# A helical minibinder on the helix-and-loop face of AhpD

The surface covered here is a mixed patch of AhpD, the alkyl hydroperoxide reductase of bacteria. Greasy side chains and exposed glycines sit between helices, with arginines and lysines around them and a few acidic groups nearby. The binder is a 64-residue minibinder, and its first two helices make most of the contact.

Target, AhpD: MRLETVIDALPAYAGDLRQNLDCVLSERGSPGLDAKQIRAVALASAIAARHRPLTEAITAFAAEELDERELDGVRSVTMVMGMTNIYYRFTHLVSNREYGGLRAGLRVGVLADPGIDKLTFELAAMAVSAINGCGLCMDSHEKVLRERAVGAEAVQSAVRIAAVVNALAVTLEQPRDAGAGPGRAELAGAA

Starting binder: DDYDLIQIAEIGAKRGIAMNVDDDDLSEDEVNELLDETVDYVLEQGPEDLDEAIDAAVAKFASR

Predicted complex (target, then binder):
């Protein structure tokens, strides 16, 4: 499935979303990010938003700049963040501070060689952490990016991509308008 | 923003491994051991500035 097909299937109320998506997926609309970084962040965001047809469409878009090893690198980001965003949000938010004194014990060995360059990894990790709502994780990823001279504008761009892609997934889970394009089942694939 | 020492040490060690370790000779088991060693070092030192201690420990263990 192509991203254009997904966009054409959006309901009438999603006009702003269509405009925001066109903006954030462009280099002009995502200052501080290059074409590869935009695609890696978009793919990580789609995976984290958990709407399979959208993930398939954005995988095709990402493959324009990422090879198969790098695509697996982005998938490994979402795998690691899928564990750590849950765990550290729990230890941050739970009132009983005893859990903060316990080791997580989660294996994350892929971090040493994730298959994509490390700044692209961190930008994607920031986006996924924003979707999953882990404040501690976001602070850590932002600190790394800033220490490596990645400016606040680039970090903001990564999070803007995450916000728009997540909203797209939310919208695609909803009923289609009468007269919308090809089948709702095709877009909702995993349901 | 009051994070517990172990949370900061673990996340900082993962960050440091991701950014500074680029040695494909390490197995996944060895990378996880490096993570544990870095966290242990930071906790044993008991530093006043946890972020600086984490960065120093990761640099120390990443360079060996």
């Amino acid at each position: 499935m192509r991203l254009e097909t997904v966009i054409d299937a959006l309901p009438a109320y999603a006009g702003d979303l269509r405009q925001n998506l066109d903006c954030v997926l462009s280099e002009r609309g995502s200052p501080g990010l290059d074409a590869k970084q935009i695609r890696a962040v978009a793919l990580a965001s789609a995976i984290a938003a958990r709407h399979r047809p959208l993930t398939e469409a954005i995988t095709a878009f990402a493959a324009e700049e990422l090879d198969e090893r790098e695509l697996d690198g982005v998938r490994s980001v979402t795998m690691v963040m899928g564990m750590t965003n849950i765990y550290y949000r729990f230890t941050h938010l739970v009132s009983n501070r005893e859990y903060g004194g316990l080791r997580a014990g989660l294996r994350v060995g892929v971090l040493a060689d994730p298959g994509i360059d490390k700044l692209t990894f961190e930008l994607a990790a920031m986006a996924v952490s924003a979707i999953n709502g882990c404040g501690l994780c976001m602070d850590s990823h932002e600190k790394v990016l800033r220490e490596r001279a990645v400016g606040a504008e680039a970090v903001q761009s990564a999070v803007r991509i995450a916000a728009v892609v997540n909203a797209l997934a939310v919208t695609l889970e909803q009923p289609r308008d009468a007269g919308a394009g090809p089948g709702r089942a095709e877009l909702a694939g995993a349901a | 923003d009051d994070y517990d020492l172990i949370q900061i040490a673990e996340i900082g060690a993962k960050r440091g491994i991701a950014m500074n370790v680029d040695d494909d000779d390490l197995s996944e088991d060895e990378v996880n051991e490096l993570l544990d060693e870095t966290v242990d070092y930071v906790l044993e030192q008991g530093p006043e500035d946890l972020d600086e201690a984490i960065d120093a420990a990761v640099a120390k263990f990443a360079s060996r």

In the starting model, binder helix 1 ran along target residues Y88, L111, K118 and E122. Helix 2 lay near target R103, R107 and G109, and D51 on helix 3 paired with target K143. Everything below, poses and outcomes alike, is what a structure prediction model expects, and real binding may differ. Each mutant is compared with the current lead, the best design up to that point.

## The arginine contact and the middle of helix 1

Binding was evaluated for D40R, which was predicted to hurt binding. D40, on binder helix 2, had formed a salt bridge with target R103. The arginine mutant gave no dependable pose, probably because it set a positive charge against another. The lead stayed as it was.

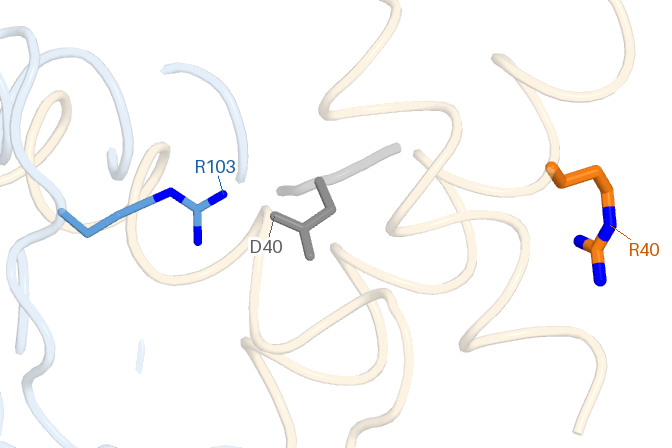
The D40R change near target R103, with the old side chain gray, the new one orange and the target blue, laid onto the earlier design's pose. Dashes in these pictures mark polar contacts in a single prediction; the description keeps to bonds found in a majority of the models.

After A18L, the predicted affinity for the target was higher. A18, midway along binder helix 1, had offered only a backbone hydrogen bond to target K118. Leucine kept that bond and added contact with K118, F121 and E122, though M19 beside it lost its touch on E122. The larger hydrophobic side chain plausibly filled space that alanine left open. A18L became the current lead.

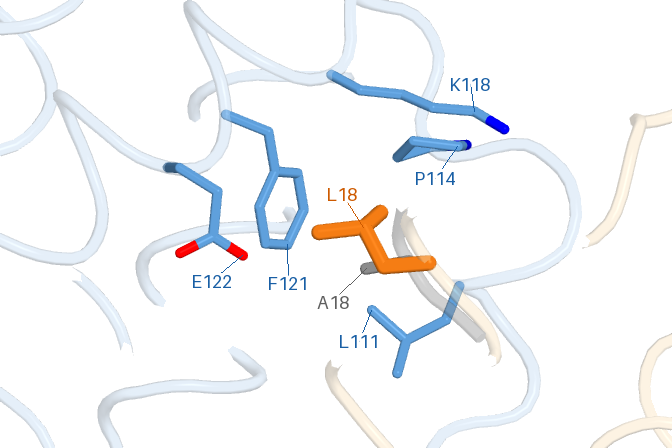
The A18L change beside target L111, P114, K118, F121 and E122.

I'd call L18K with V39E a predicted loser for binding the target. L18 was the leucine just described, and V39, on binder helix 2, rested against target R103. With both changed, the interface could no longer be placed reliably. A lysine close to target K118 is a likely burden, but the pair doesn't show how much each change contributed. Neither was kept.

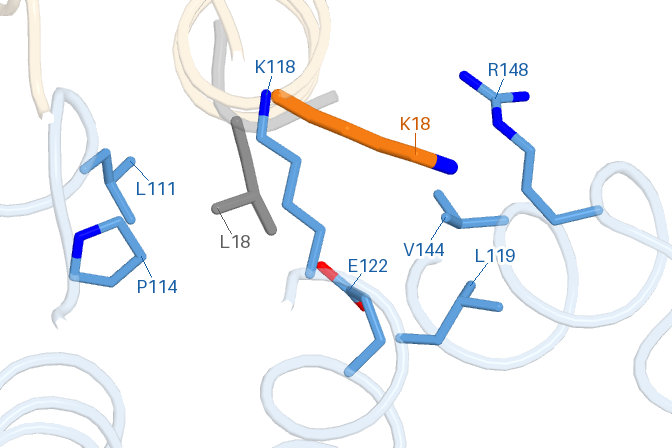
The L18K change near target L111, P114, K118, L119, E122, V144 and R148, laid onto the earlier design's pose.

## The connecting loop, the binder's start and helix 2

Should D23S and N32A be adopted, the target was predicted to be held much more weakly. D23, in the loop after binder helix 1, touched target D113 despite their matching negative charges. N32, on helix 2, lay against target R107, and its side chain hydrogen-bonded to the backbone of V108. Alanine cannot make that bond, which may explain part of the drop, but the two changes were not separated. The lead was unchanged.

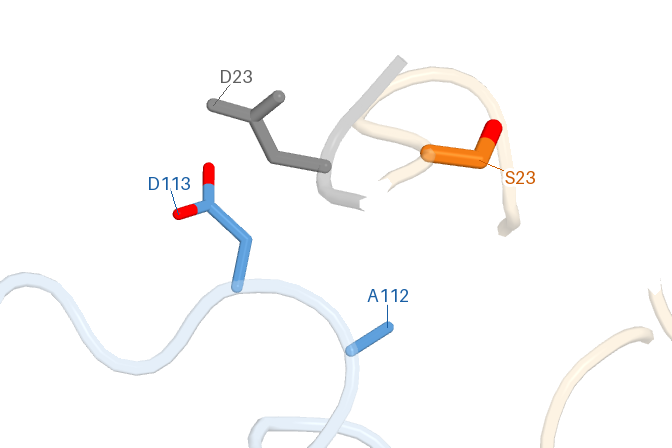
The D23S change near target A112 and D113.

For D4Y with M19F, the model expected binding to rise. D4, near the start of the binder, gave up its salt bridge with target R97 and its contact with G100, and Y4 only grazed H92. On helix 1, F19 kept M19's contacts with K118, V144 and R148 and added L119 and E122. Binder Y3 moved its contact from H92 and L136 to R97. The broad aromatic ring at 19 may have helped, though the pair leaves the credit shared. Both changes entered the current lead.

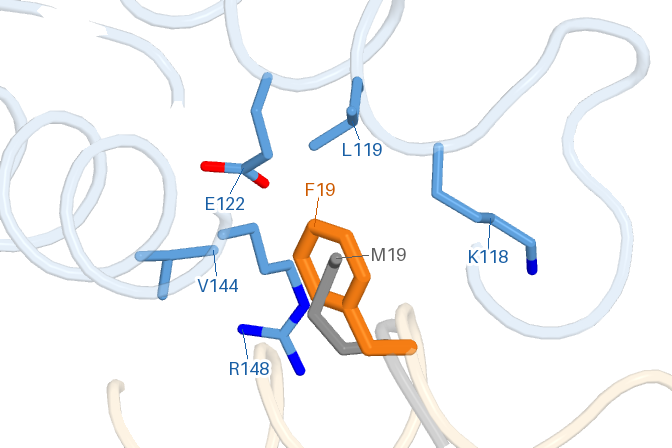
The M19F change near target K118, L119, E122, V144 and R148.

Relative to the current lead, V31Q with D40Y seemed, by prediction, to strongly disfavor complex formation with the target. V31, on binder helix 2, sat against target G109 and A112, while D40 held its salt bridge with R103. The model found no settled arrangement for the mutant. Glutamine is more polar than valine and tyrosine lacks aspartate's charge, so either loss could matter. Both changes were dropped.

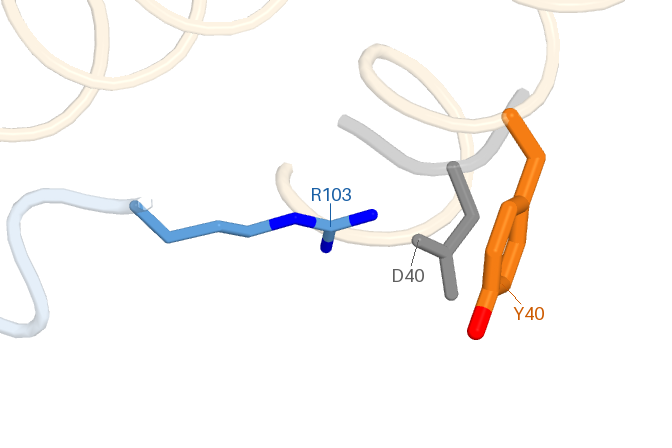
The D40Y change near target R103, laid onto the earlier design's pose.

## The first turns of helix 1

Binding was evaluated for I6A, which was predicted to hurt binding badly. I6, at the start of binder helix 1, had rested against target G101 and R103. Alanine left the model unsure of the whole pose, and its much smaller side chain probably gave up useful hydrophobic contact. I6 stayed in the lead.

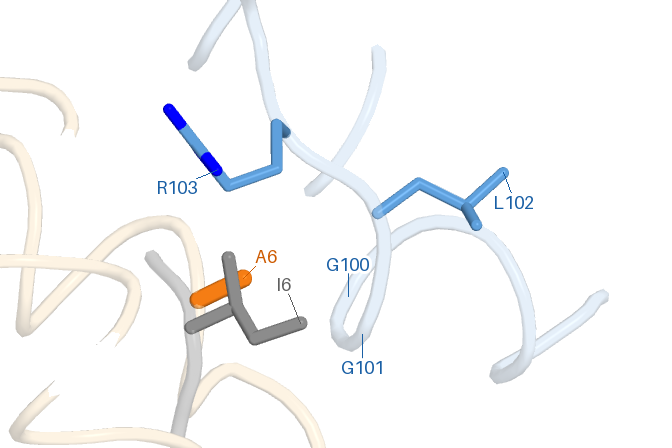
The I6A change near target G100, G101, L102 and R103.

After Y3P, the predicted affinity for the target was higher. Y3, in the loop leading into helix 1, had lain against target R97, which P3 only brushed. The gains appeared at other binder residues: Y4 reached L136, E10 formed a salt bridge with R103, and the backbone of D36 hydrogen-bonded to R103. The direct contacts of residue 3 therefore don't explain the improvement. Y3P joined the current lead.

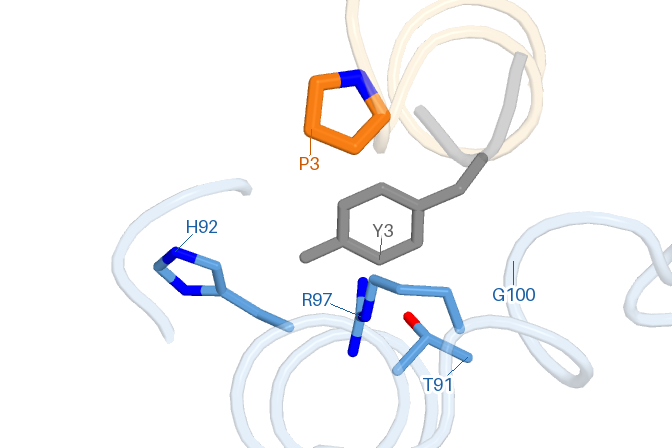
The Y3P change near target T91, H92, R97 and G100.

I'd call L18E a clear predicted loser for binding the target. L18 now touched target P114, K118, F121 and E122 and kept its backbone hydrogen bond to K118. With glutamate there, no trustworthy pose emerged. A charged group probably suits this largely hydrophobic contact poorly, and target E122 carries the same charge. Leucine remained at 18.

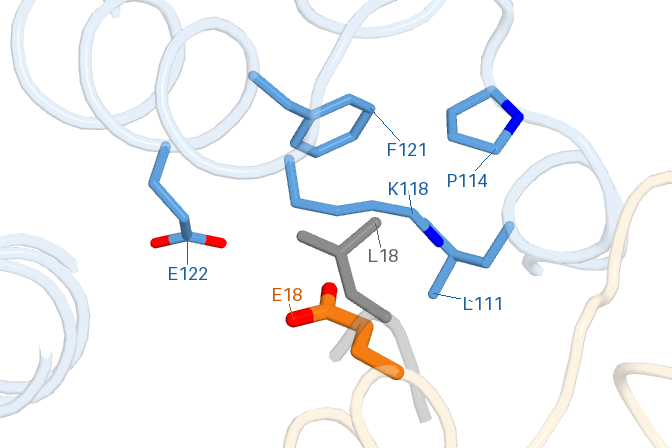
The L18E change near target L111, P114, K118, F121 and E122, laid onto the earlier design's pose.

## Where helix 2 begins, and the Q7, F19 and D51 contacts

Should S27I and N32R be adopted, the target was predicted to be held far more weakly. S27, in the loop before binder helix 2, made only slight contact with target A112. N32 still touched R107 and hydrogen-bonded through its side chain to the backbone of V108. The mutant's pose was unreliable. An arginine at 32 would bring positive charge toward R107, a plausible cost, but S27I could have contributed too. The lead did not change.

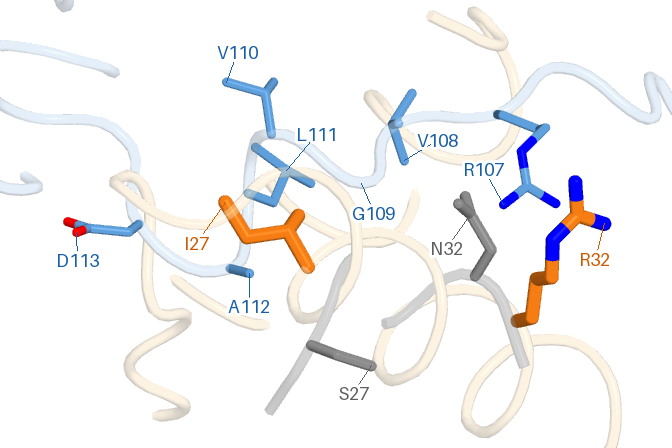
The S27I and N32R changes near target R107, V108, G109, V110, L111, A112 and D113, laid onto the earlier design's pose.

For Q7E with F19L, the model expected binding to fall sharply. Q7, on binder helix 1, touched target Y88, T91 and G100, and its side chain hydrogen-bonded to the backbone of G100. F19 covered K118, L119, E122, V144 and R148. Neither set of contacts could be placed with confidence in the mutant. Glutamate brings a charge where a neutral amide had fitted, and leucine lacks the aromatic ring, but this pair cannot divide the blame. Both changes were set aside.

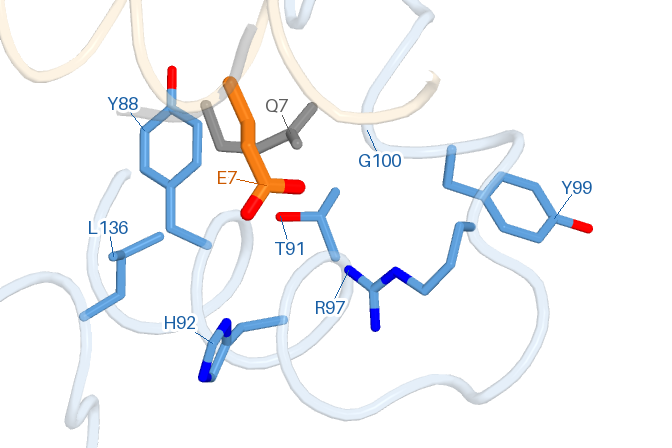
The Q7E change near target Y88, T91, H92, R97, Y99, G100 and L136.

Relative to the current lead, I6R with D51S seemed, by prediction, to disfavor complex formation with the target. I6 had rested on target G101, whereas R6 sat near R103, a like charge. On helix 3, D51 gave up its salt bridge with K143, while S51 gained a hydrogen bond to E147. Elsewhere in the binder, E10 lost its contacts with R103 and Y4 lost L136. The repulsion at R103 is a reasonable suspect, though D51S may also have counted. The lead was kept.

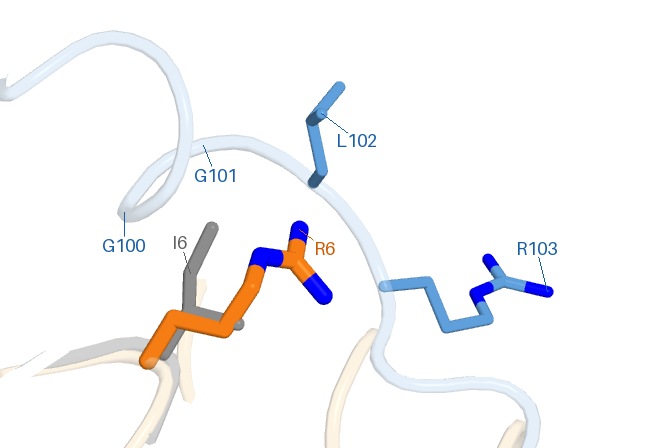
The I6R change near target G100, G101, L102 and R103.

## Position 19 and the edge of helix 2

Binding was evaluated for F19L, which was predicted to hurt binding. This mutant tested F19 alone. Leucine still met target K118, V144 and R148 but lost L119 and E122, and binder E10 lost its packing against R103. The smaller, non-aromatic side chain probably covered less of the surface. Phenylalanine stayed.

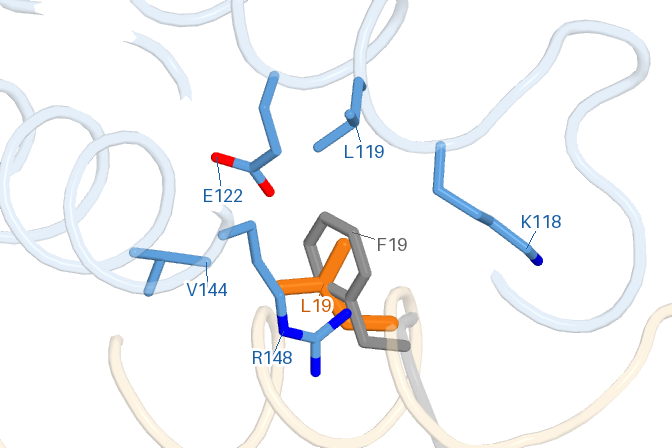
The F19L change near target K118, L119, E122, V144 and R148.

After F19E with L35T, the predicted affinity for the target was far lower. F19 had its broad contact as before, while L35, on binder helix 2, only skimmed target R103, L106 and V108. No firm pose came out of the model. Glutamate removes the aromatic surface and adds a negative charge near E122, which likely hurt, but L35T was not tested separately. Neither change was carried forward.

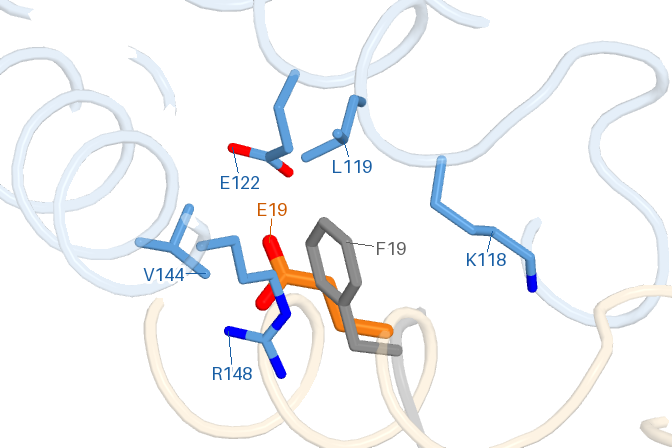
The F19E change near target K118, L119, E122, V144 and R148, laid onto the earlier design's pose.

I'd call D40E neutral for binding the target, as predicted. D40's salt bridge with target R103 was no longer seen with glutamate, which had no lasting contact, and the D36 backbone hydrogen bond to R103 went too. Those losses would suggest a penalty, so the contacts don't explain the even result. The retained negative charge may have been enough. The lead kept D40.

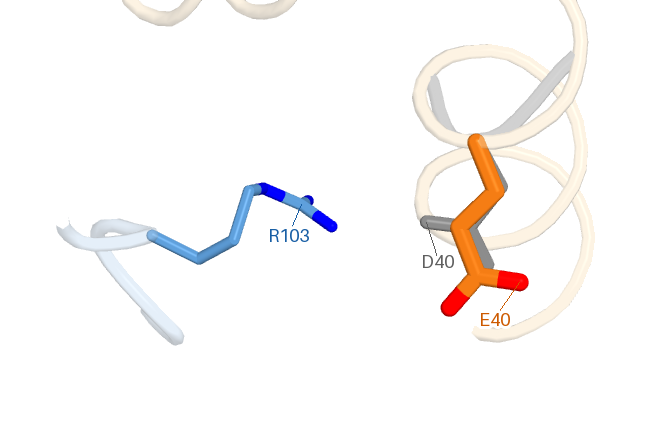
The D40E change near target R103.

## The helix 1 core and the turn into helix 2

Should K14M be adopted, the target was predicted to be held more tightly. K14, on binder helix 1, had lain against target T84, V108 and L111 and hydrogen-bonded to Y88. M14 kept the three contacts and packed against Y88 instead of bonding to it. Nearby, R15 gained a salt bridge with E122, while D29 lost its own with R107. An uncharged, flexible side chain probably suits this hydrophobic pocket better. K14M became part of the current lead.

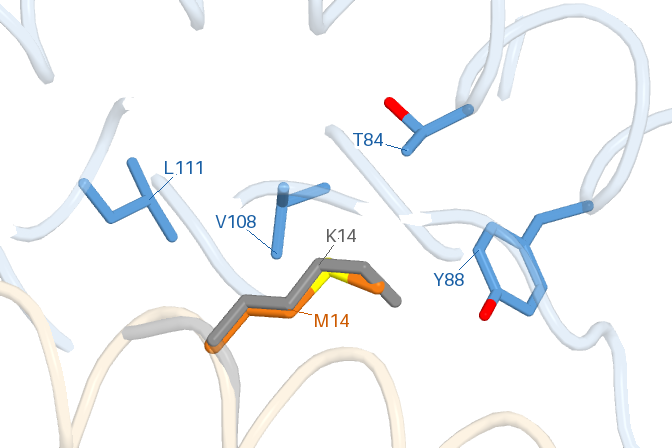
The K14M change near target T84, Y88, V108 and L111.

For E10K, the model expected binding to fall sharply. E10, on binder helix 1, made a salt bridge with target R103 and side-chain hydrogen bonds to Y88 and the backbone of A104. Lysine left no pose the model could stand behind. Reversing the charge opposite R103 probably turned attraction into repulsion. E10 was retained.

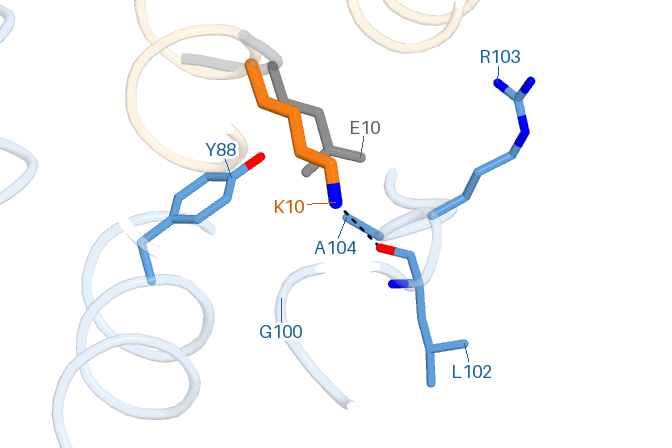
The E10K change near target Y88, G100, L102, R103 and A104.

Relative to the current lead, D24G with E28A seemed, by prediction, to favor complex formation with the target. D24, in the loop after helix 1, had no lasting contact, but G24 formed a backbone-to-backbone hydrogen bond with target A112. On helix 2, A28 still touched G109, as E28 had. Binder L18 and D23 also gained contact with P114, and E10 with R103. The new backbone bond may have helped, though the two changes cannot be told apart. Both were carried forward.

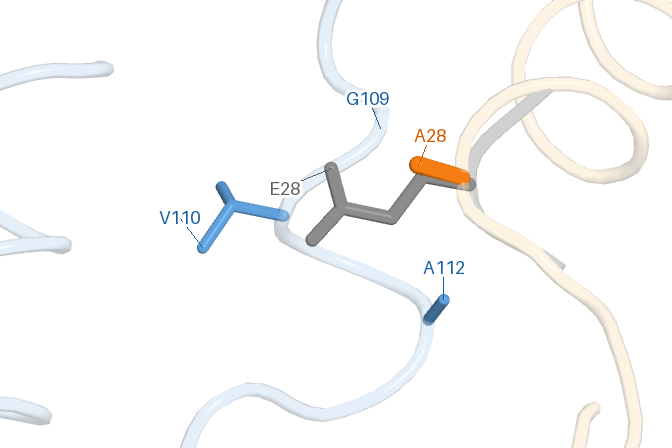
The E28A change near target G109, V110 and A112.

## The final interface

The last mutant was the overall best, and its predicted binding was far better than the starting design's. It carries Y3P, D4Y, K14M, A18L, M19F, D24G and E28A, and the model places its interface with confidence.

Final binder: DDPYLIQIAEIGAMRGILFNVDDGDLSADEVNELLDETVDYVLEQGPEDLDEAIDAAVAKFASR

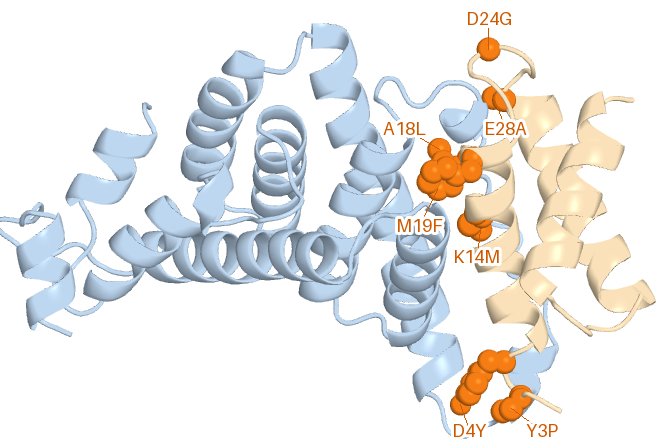
The whole final complex, with the target pale blue, the binder pale orange and the side chains that differ from the start as orange spheres.

## What this target wants from a binder

The predictions favor a hydrophobic stripe along binder helix 1. Position 18 wants leucine near target K118, F121 and E122: it beat alanine, and glutamate alone was far worse. Position 19 favors phenylalanine over leucine, and position 14 favors methionine over lysine against Y88 and V108. Position 6 needs more bulk than alanine offers, and arginine there did poorly in a pair.

Charge matters most around target R103. Binder E10 should stay acidic, since lysine was strongly disfavored. Position 40 also favors a negative charge: aspartate and glutamate came out even, while arginine was worse.

Other lessons are less certain because changes came together. Keeping N32, with its side-chain hydrogen bonds to the target backbone, looks prudent, as do Q7 and V31. Glycine at 24 and alanine at 28 worked as a pair, as did tyrosine at 4 with phenylalanine at 19. Proline at 3 helped on its own, for reasons its contacts don't show. Above all, the predictions advise against placing positive charge beside R103 or charged groups in the hydrophobic stripe.